# Mutational analysis of a minibinder against a Porticoccaceae cupin

The binder covered a patch of strands and adjoining loops on a cupin from Porticoccaceae bacterium, where hydrophobic side chains lay among polar and charged ones. The starting design was a helical minibinder of 94 residues. All structures and binding changes were computed, and none was measured in the lab.

Target sequence: MQVINLNEKFNLFSEQWSPKIIATLNDHHFKVAKIQGEFVSHKHEDSDEAFIVLKGEMFIESPEQTIKIQEGEMCVVDKNTIHKPFALSECWIMLVELAGTVNTGDSNSANLESTAGSKI

Starting binder sequence: GKKYTPAELEALGASYVAQLEAAFAAGDADGFMVTLLKSLKHMRRLPEKHRKRWSELFDAFAARSPKVREYVSMLANGMSLSALLDEAERRHAQ

Modelled complex:
């Protein structure tokens, strides 16, 4: 077993919206990312997704409401829930999600982004 | 959304940052928030240098301005981005 220092992992990259896989637990990945601005509104039909804020704050907009997640807080977005993550300034987050989940926009945005996450 | 060339994204990013800098220097919280909220949908595609400058300006303005923090509280209380932009535009026009 290995201790993972989250701050050390965040110091390995500067690109935003580029999740990095830092650990695997059963069939799930722990990913870290830096985010700023808004992602596209999307959903994952078959899997839940956890957002954990490690530095700064983020928001998640759904059809019903916007919620804030600040440093030291987390939220689980249930499967098949339309949501749009965003941050007004750079926010450091951890994602916990099934291995193979791709955090892309809608299918028609192929030229703007696409990442399955790289291991670090 | 509209497809932008790299040159158009650079120009757009530079224009947004210049507007944010001007509003910050003038203490214009409403104008700052209008520009910031309009730019959010483009931000992910903008060059990293403009996104970094954006963070610096927002963090600095929020730290000194109760009006900027009030806008953040409206989001925290459930307001949508589109509704918040409408409100910021209304306040800025007054």
């Amino acid at each position: 077993m290995q201790v993972i220092n989250l701050n050390e992992k965040f110091n390995l990259f500067s690109e935003q919206w580029s999740p990095k896989i830092i650990a695997t637990l059963n069939d799930h990945h722990f990913k870290v990312a830096k985010i700023q601005g808004e992602f596209v509104s999307h959903k994952h039909e078959d899997s839940d997704e956890a957002f954990i804020v490690l530095k700064g704050e983020m928001f998640i907009e759904s059809p019903e409401q916007t919620i804030k997640i600040q440093e030291g807080e987390m939220c689980v977005v249930d499967k098949n829930t339309i949501h749009k993550p965003f941050a007004l300034s750079e926010c450091w987050i951890m994602l916990v999600e099934l291995a193979g989940t791709v955090n892309t926009g809608d299918s028609n945005s192929a030229n703007l982004e696409s990442t399955a996450g790289s291991k670090i | 959304g509209k497809k932008y060339t790299p040159a158009e994204l650079e120009a757009l990013g530079a224009s947004y940052v210049a507007q944010l800098e001007a509003a910050f220097a003038a203490g214009d919280a409403d104008g700052f928030m209008v520009t910031l909220l309009k730019s959010l949908k483009h931000m992910r595609r903008l060059p990293e240098k403009h996104r970094k400058r954006w963070s610096e300006l927002f963090d600095a303005f929020a730290a000194r301005s109760p009006k900027v923090r009030e806008y953040v509280s409206m989001l925290a209380n459930g307001m949508s981005l589109s509704a918040l932009l409408d409100e910021a535009e209304r306040r800025h026009a007054q």

Binder helix 2 lay against the target's Gln36, Gly37 and Glu38, while helix 3 reached Gln16 and the loop from Leu88 to Glu90. Helix 4, the following loop and the start of helix 5 met target strands bearing Phe59, Glu61, Thr66, Lys68 and Phe86. Each trial introduced mutations into the best binder so far, called the template, and was compared with it.

## Trial 1: K3E + F58N + L81F

K3E + F58N + L81F gave a much poorer predicted binder. Binder Phe58 had packed against target Leu88, whereas asparagine formed hydrogen bonds to Ser89 and the Leu88 backbone. Binder Phe81 kept the backbone hydrogen bond to target Glu61 but lost leucine's packing on Phe86. Position 3 made no stable contact. The lost hydrophobic packing may have outweighed the new polar contacts, although no single mutation could be blamed.

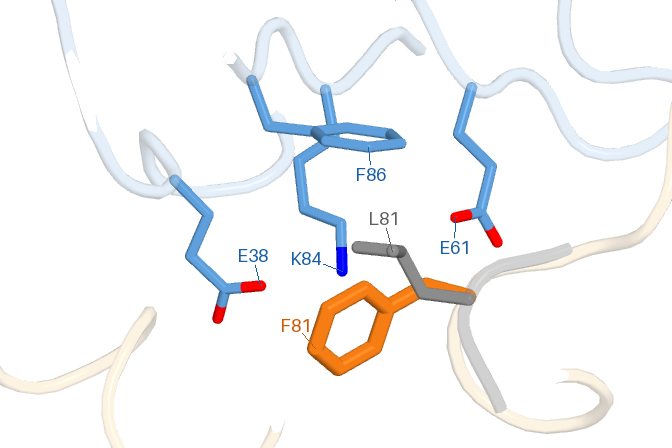
L81F near target Glu38, Glu61, Lys84 and Phe86, with the old side chain in gray, the new one in orange and target residues in blue. Here and below, any dashes link polar atoms that lie close in one sampled model; the text follows the consensus of the predictions, so the two can differ.

## Trial 2: L40V + R45Q + L81F

Predicted binding was greatly reduced by L40V + R45Q + L81F. The shorter binder Val40 still touched target Gly37 and Glu38, but lost both Leu88 and the backbone hydrogen bond to Glu38. Binder Phe81 rested on target Phe86 without bonding to Glu61, and position 45 stayed outside the interface. Binder Gly78 also lost its backbone bond to target Thr66, suggesting that the binder had loosened at several points.

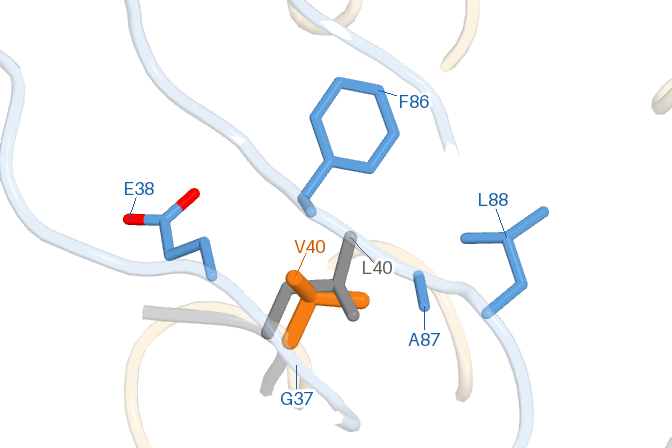
L40V with target Gly37, Glu38, Phe86, Ala87 and Leu88.

## Trial 3: K41M + E48R + F58I

K41M + E48R + F58I was predicted to be very harmful. In the template, binder Lys41 lay against target Glu38, binder Glu48 grazed target Ser14, and binder Phe58 covered target Leu88. The variant could not be placed reliably on the target, so its contacts offered no explanation.

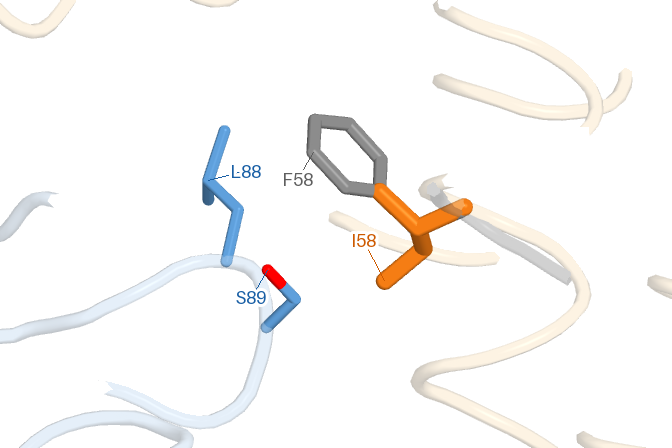
F58I near target Leu88 and Ser89, with the variant overlaid on the earlier design's pose.

## Trial 4: A76V

With A76V alone, predicted binding was far weaker. Binder Ala76 in helix 4 had packed against target Lys68. Valine kept that contact and added target Phe59, while binder Ser55 lost its packing on target Ser89. The branched side chain may have been too bulky for the site and shifted the binder.

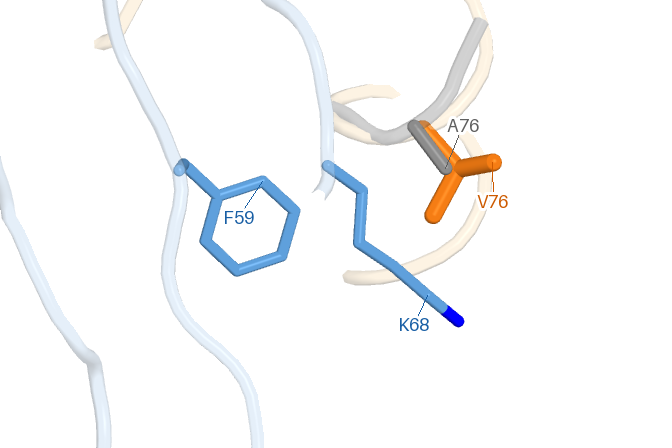
A76V beside target Phe59 and Lys68.

## Trial 5: E70D

E70D left predicted binding essentially unchanged. Neither acidic residue at this helix 4 position made lasting contact with the target, consistent with the shorter side chain having little effect.

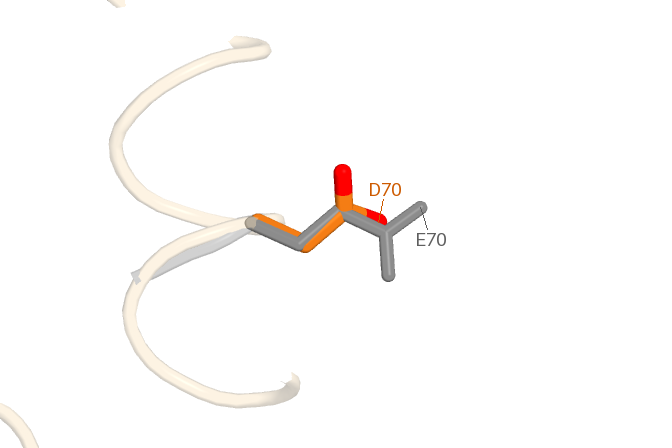
E70D, with no target residue close enough to be drawn.

## Trial 6: L81H

The L81H variant was a poorer predicted binder. Histidine retained leucine's packing on target Phe86 and backbone bond to Glu61, and added hydrogen bonds to target Glu38, Glu61 and Lys84. These gains did not account for the outcome. Burying polar groups costs them their bonds to water, and a rigid ring may also have fitted less well than leucine.

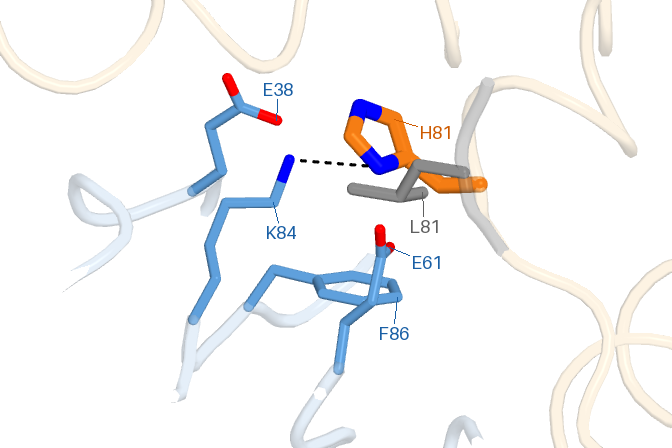
L81H among target Glu38, Glu61, Lys84 and Phe86.

## Trial 7: M43N

M43N improved predicted binding, and the variant became the template. Both methionine and asparagine at this helix 2 position packed against target Gln36 and Gly37, so the contacts did not explain the gain. A small polar side chain may simply have suited the glutamine and nearby backbone better.

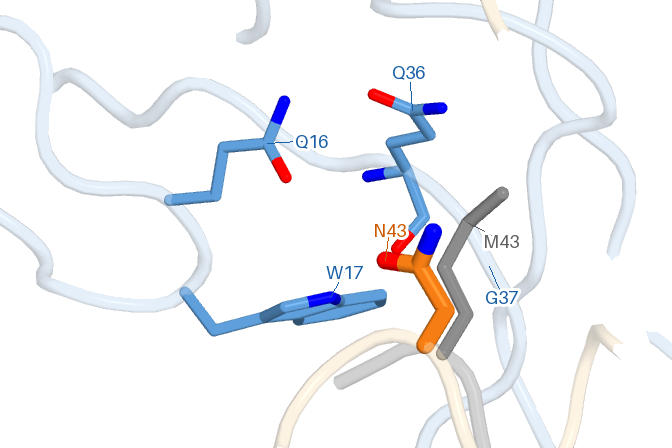
M43N with target Gln16, Trp17, Gln36 and Gly37.

## Trial 8: L36M + L37V + R51A

Predicted binding was weaker after L36M + L37V + R51A. Binder Met36 preserved the packing on target Leu88, but Val37 lost a marginal contact with it. Binder Ala51 kept the backbone bond to target Gln36, yet could not replace arginine's packing and hydrogen bond with target Gln16. That loss was a plausible cause, though it was not tested alone.

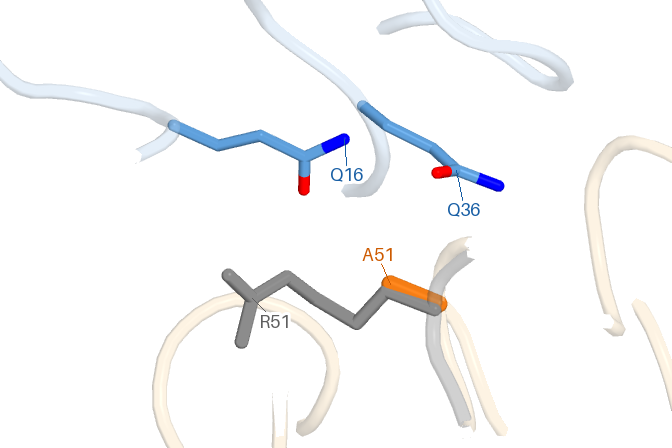
R51A near target Gln16 and Gln36.

## Trial 9: L40R + F58W + L75F

L40R + F58W + L75F sharply reduced predicted binding. All three original binder residues had packed against target Leu88, and the mutations brought a charge and two larger side chains to that hydrophobic spot. No dependable arrangement of the complex emerged, so crowding and charge burial remained only possible explanations.

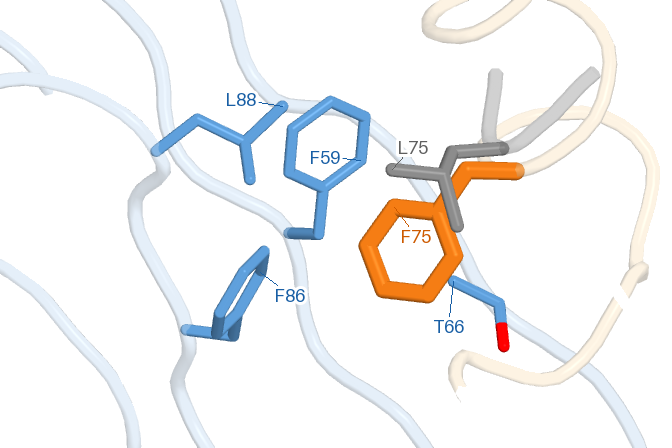
L75F with target Phe59, Thr66, Phe86 and Leu88.

## Trial 10: A76K

A76K was predicted to be harmful. Lysine still packed against target Lys68, as alanine had, but placed a second positive charge beside it. Repulsion probably contributed. Together with A76V, the result also suggested little room for a side chain larger than alanine.

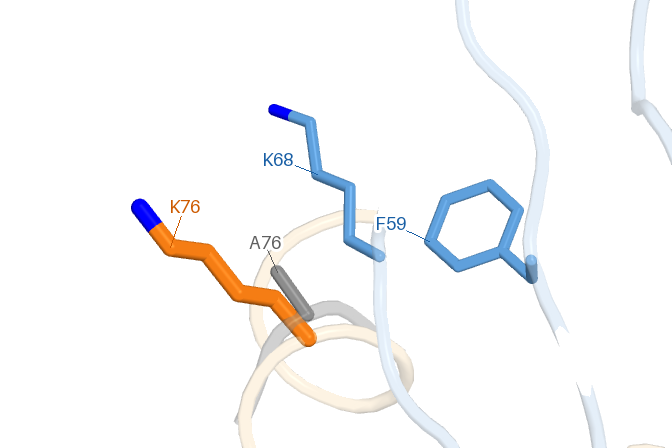
A76K beside target Phe59 and Lys68.

## Trial 11: A25E

A25E, in helix 1, was predicted to be harmless. Neither residue engaged the target. Elsewhere, binder Arg44 lost its hydrogen bond to the backbone of target Glu38, while the backbone of binder Lys41 gained one to the same residue, with no evident net effect.

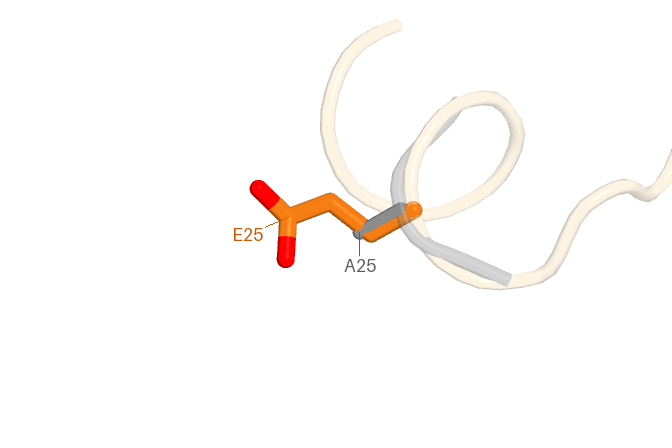
A25E, with no target residue near enough to be shown.

## Trial 12: L40M + W54M + H92K

L40M + W54M + H92K produced a better predicted binder and was carried forward as the template. Binder Met40 kept leucine's packing on target Gly37 and Leu88 and the backbone bond to Glu38, and now also packed on Glu38 and Phe86. Position 54 remained peripheral, position 92 stayed clear of the target, and binder Ser55 lost its hydrogen bond to target Gln36. The reach of the flexible methionine at position 40 was a likely explanation, but no variant isolated it.

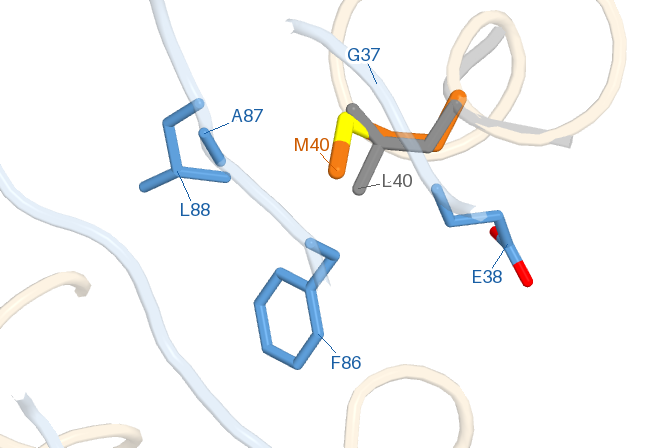
L40M with target Gly37, Glu38, Phe86, Ala87 and Leu88.

## Trial 13: R45N + F58L + D59E

Predicted binding was much weaker with R45N + F58L + D59E. Binder Phe58 had covered target Leu88 and Ser89, whereas leucine reached only Leu88. Binder Glu59 merely brushed target Ser89, to which the shorter aspartate had hydrogen-bonded, and binder Leu36 came away from target Leu88. Position 45 again made no contact. A poorer fit to this target loop probably outweighed the contacts gained elsewhere.

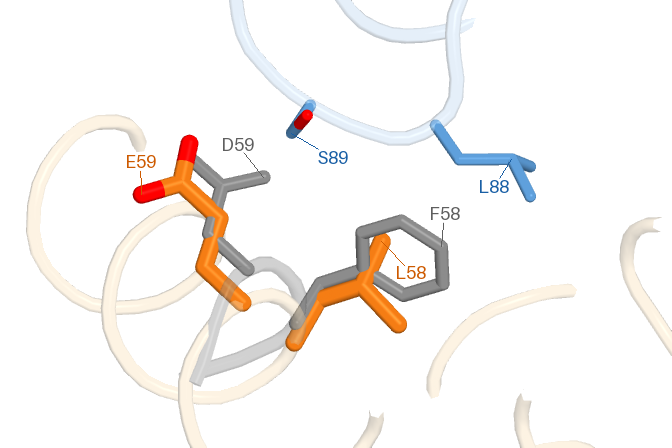
F58L + D59E beside target Leu88 and Ser89.

## Trial 14: R51K

Predicted binding was about the same with R51K. Lysine lost arginine's packing on target Gln16 but kept the hydrogen bond to it, along with the backbone bond to target Gln36. Either long hydrogen-bond donor appeared sufficient here.

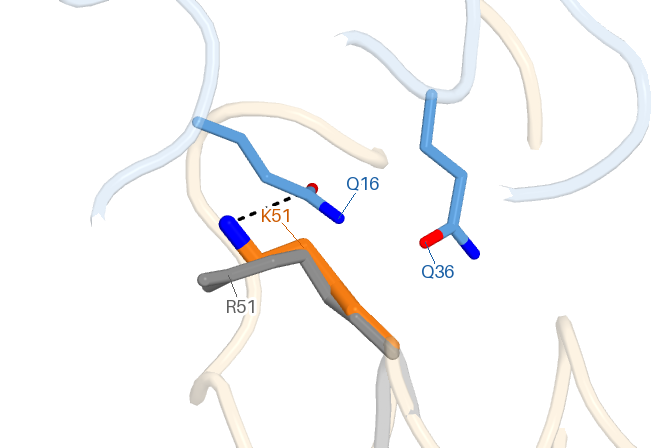
R51K near target Gln16 and Gln36.

## Trial 15: E48Y

E48Y had no appreciable effect on predicted binding. Binder Glu48 in helix 3 had hydrogen-bonded to target Ser14 in this template, and tyrosine made no persistent contact. The bond therefore seemed dispensable, as is common for polar contacts at the edge of an interface.

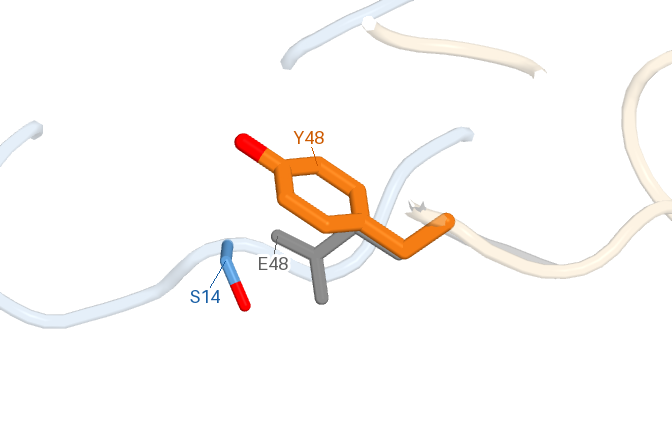
E48Y near target Ser14.

## Trial 16: L75Y

The single mutation L75Y made a far poorer predicted binder. Binder Leu75 had packed against target Phe59, Phe86 and Leu88, whereas tyrosine exchanged Leu88 for Thr66. Binder Gly78 lost its backbone bond to target Thr66, binder Leu36 left target Leu88, and binder Lys52 came close to the like-charged target Lys34. The larger ring probably displaced the binder from its hydrophobic seat.

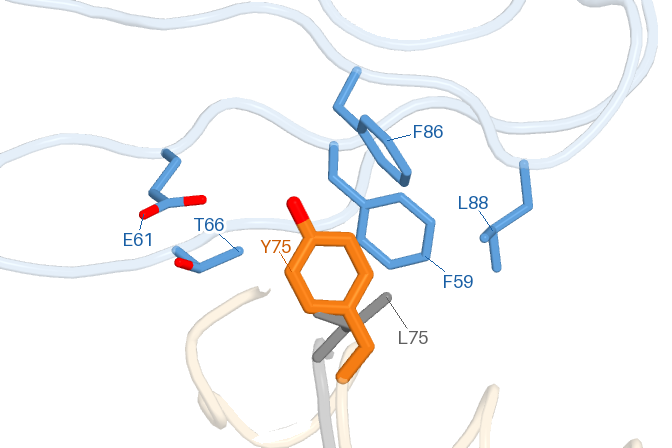
L75Y with target Phe59, Glu61, Thr66, Phe86 and Leu88.

## Trial 17: S80G

S80G was predicted to be harmless. Both serine and glycine at this binder loop position only skimmed target Glu61 and Thr66, suggesting that the hydroxyl contributed little.

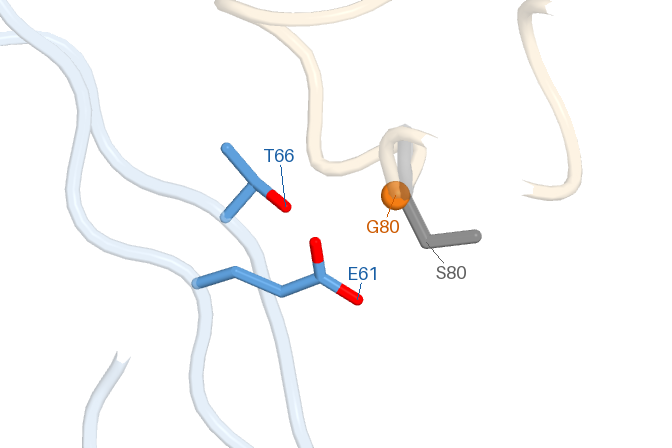
S80G near target Glu61 and Thr66.

## Trial 18: G78Y

G78Y greatly reduced predicted binding. Binder Gly78 had bonded backbone to backbone with target Thr66. Tyrosine's backbone still bonded to Thr66, but the main-chain pairing was lost, as were the contacts of binder Leu36 with target Leu88 and binder Arg44 with the target Glu38 backbone. Glycine can adopt backbone angles unfavorable to other residues, and this loop may have needed that freedom.

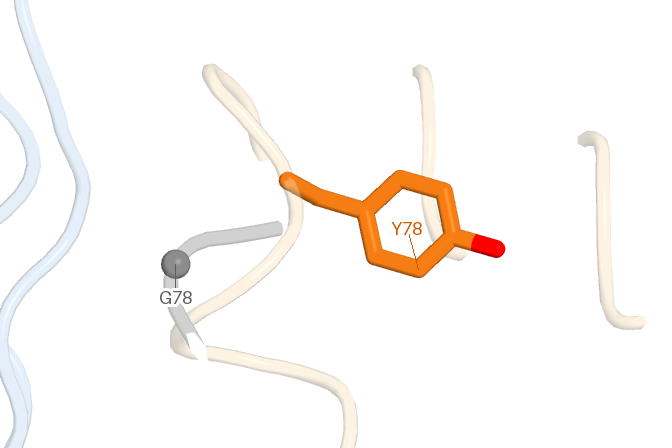
G78Y, with the old binder overlaid on the new pose and no target residue close enough to be drawn.

## Final design

The best design carried M43N from trial 7 and L40M + W54M + H92K from trial 12. It was a much better predicted binder than the starting design, and its interface was modelled with confidence.

Final binder sequence: GKKYTPAELEALGASYVAQLEAAFAAGDADGFMVTLLKSMKHNRRLPEKHRKRMSELFDAFAARSPKVREYVSMLANGMSLSALLDEAERRKAQ

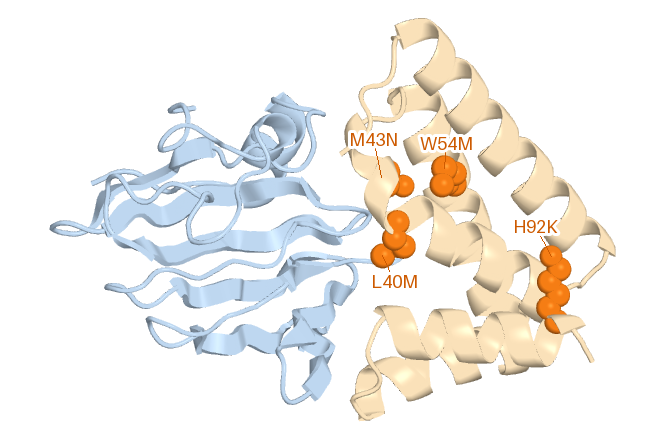
The final complex, with the target in pale blue, the binder in pale orange and side chains that differ from the start as orange spheres.

## What the target favors in a binder

The predictions favored closely fitted hydrophobic side chains over target Phe59, Phe86 and Leu88, supplied by binder Leu36, Met40, Phe58, Leu75 and Leu81. Leucine was preferred to tyrosine at position 75 and to histidine at position 81. Methionine at position 40 and phenylalanine at position 58 were also favored, although these positions were only changed alongside others.

Around this core, the predictions favored a small alanine at binder position 76 beside target Lys68, glycine at position 78 for backbone pairing with target Thr66, and asparagine over methionine at position 43. Arginine or lysine served at binder position 51 opposite target Gln16. Binder Asp59 appeared worth keeping for its bond to target Ser89, while binder positions 25, 48, 70 and 80 tolerated the mutations tried.

The predictions argued against extra bulk at binder positions 75, 76 and 78, positive charge beside target Lys68, and trading hydrophobic side chains in the core for polar ones, even when new hydrogen bonds formed.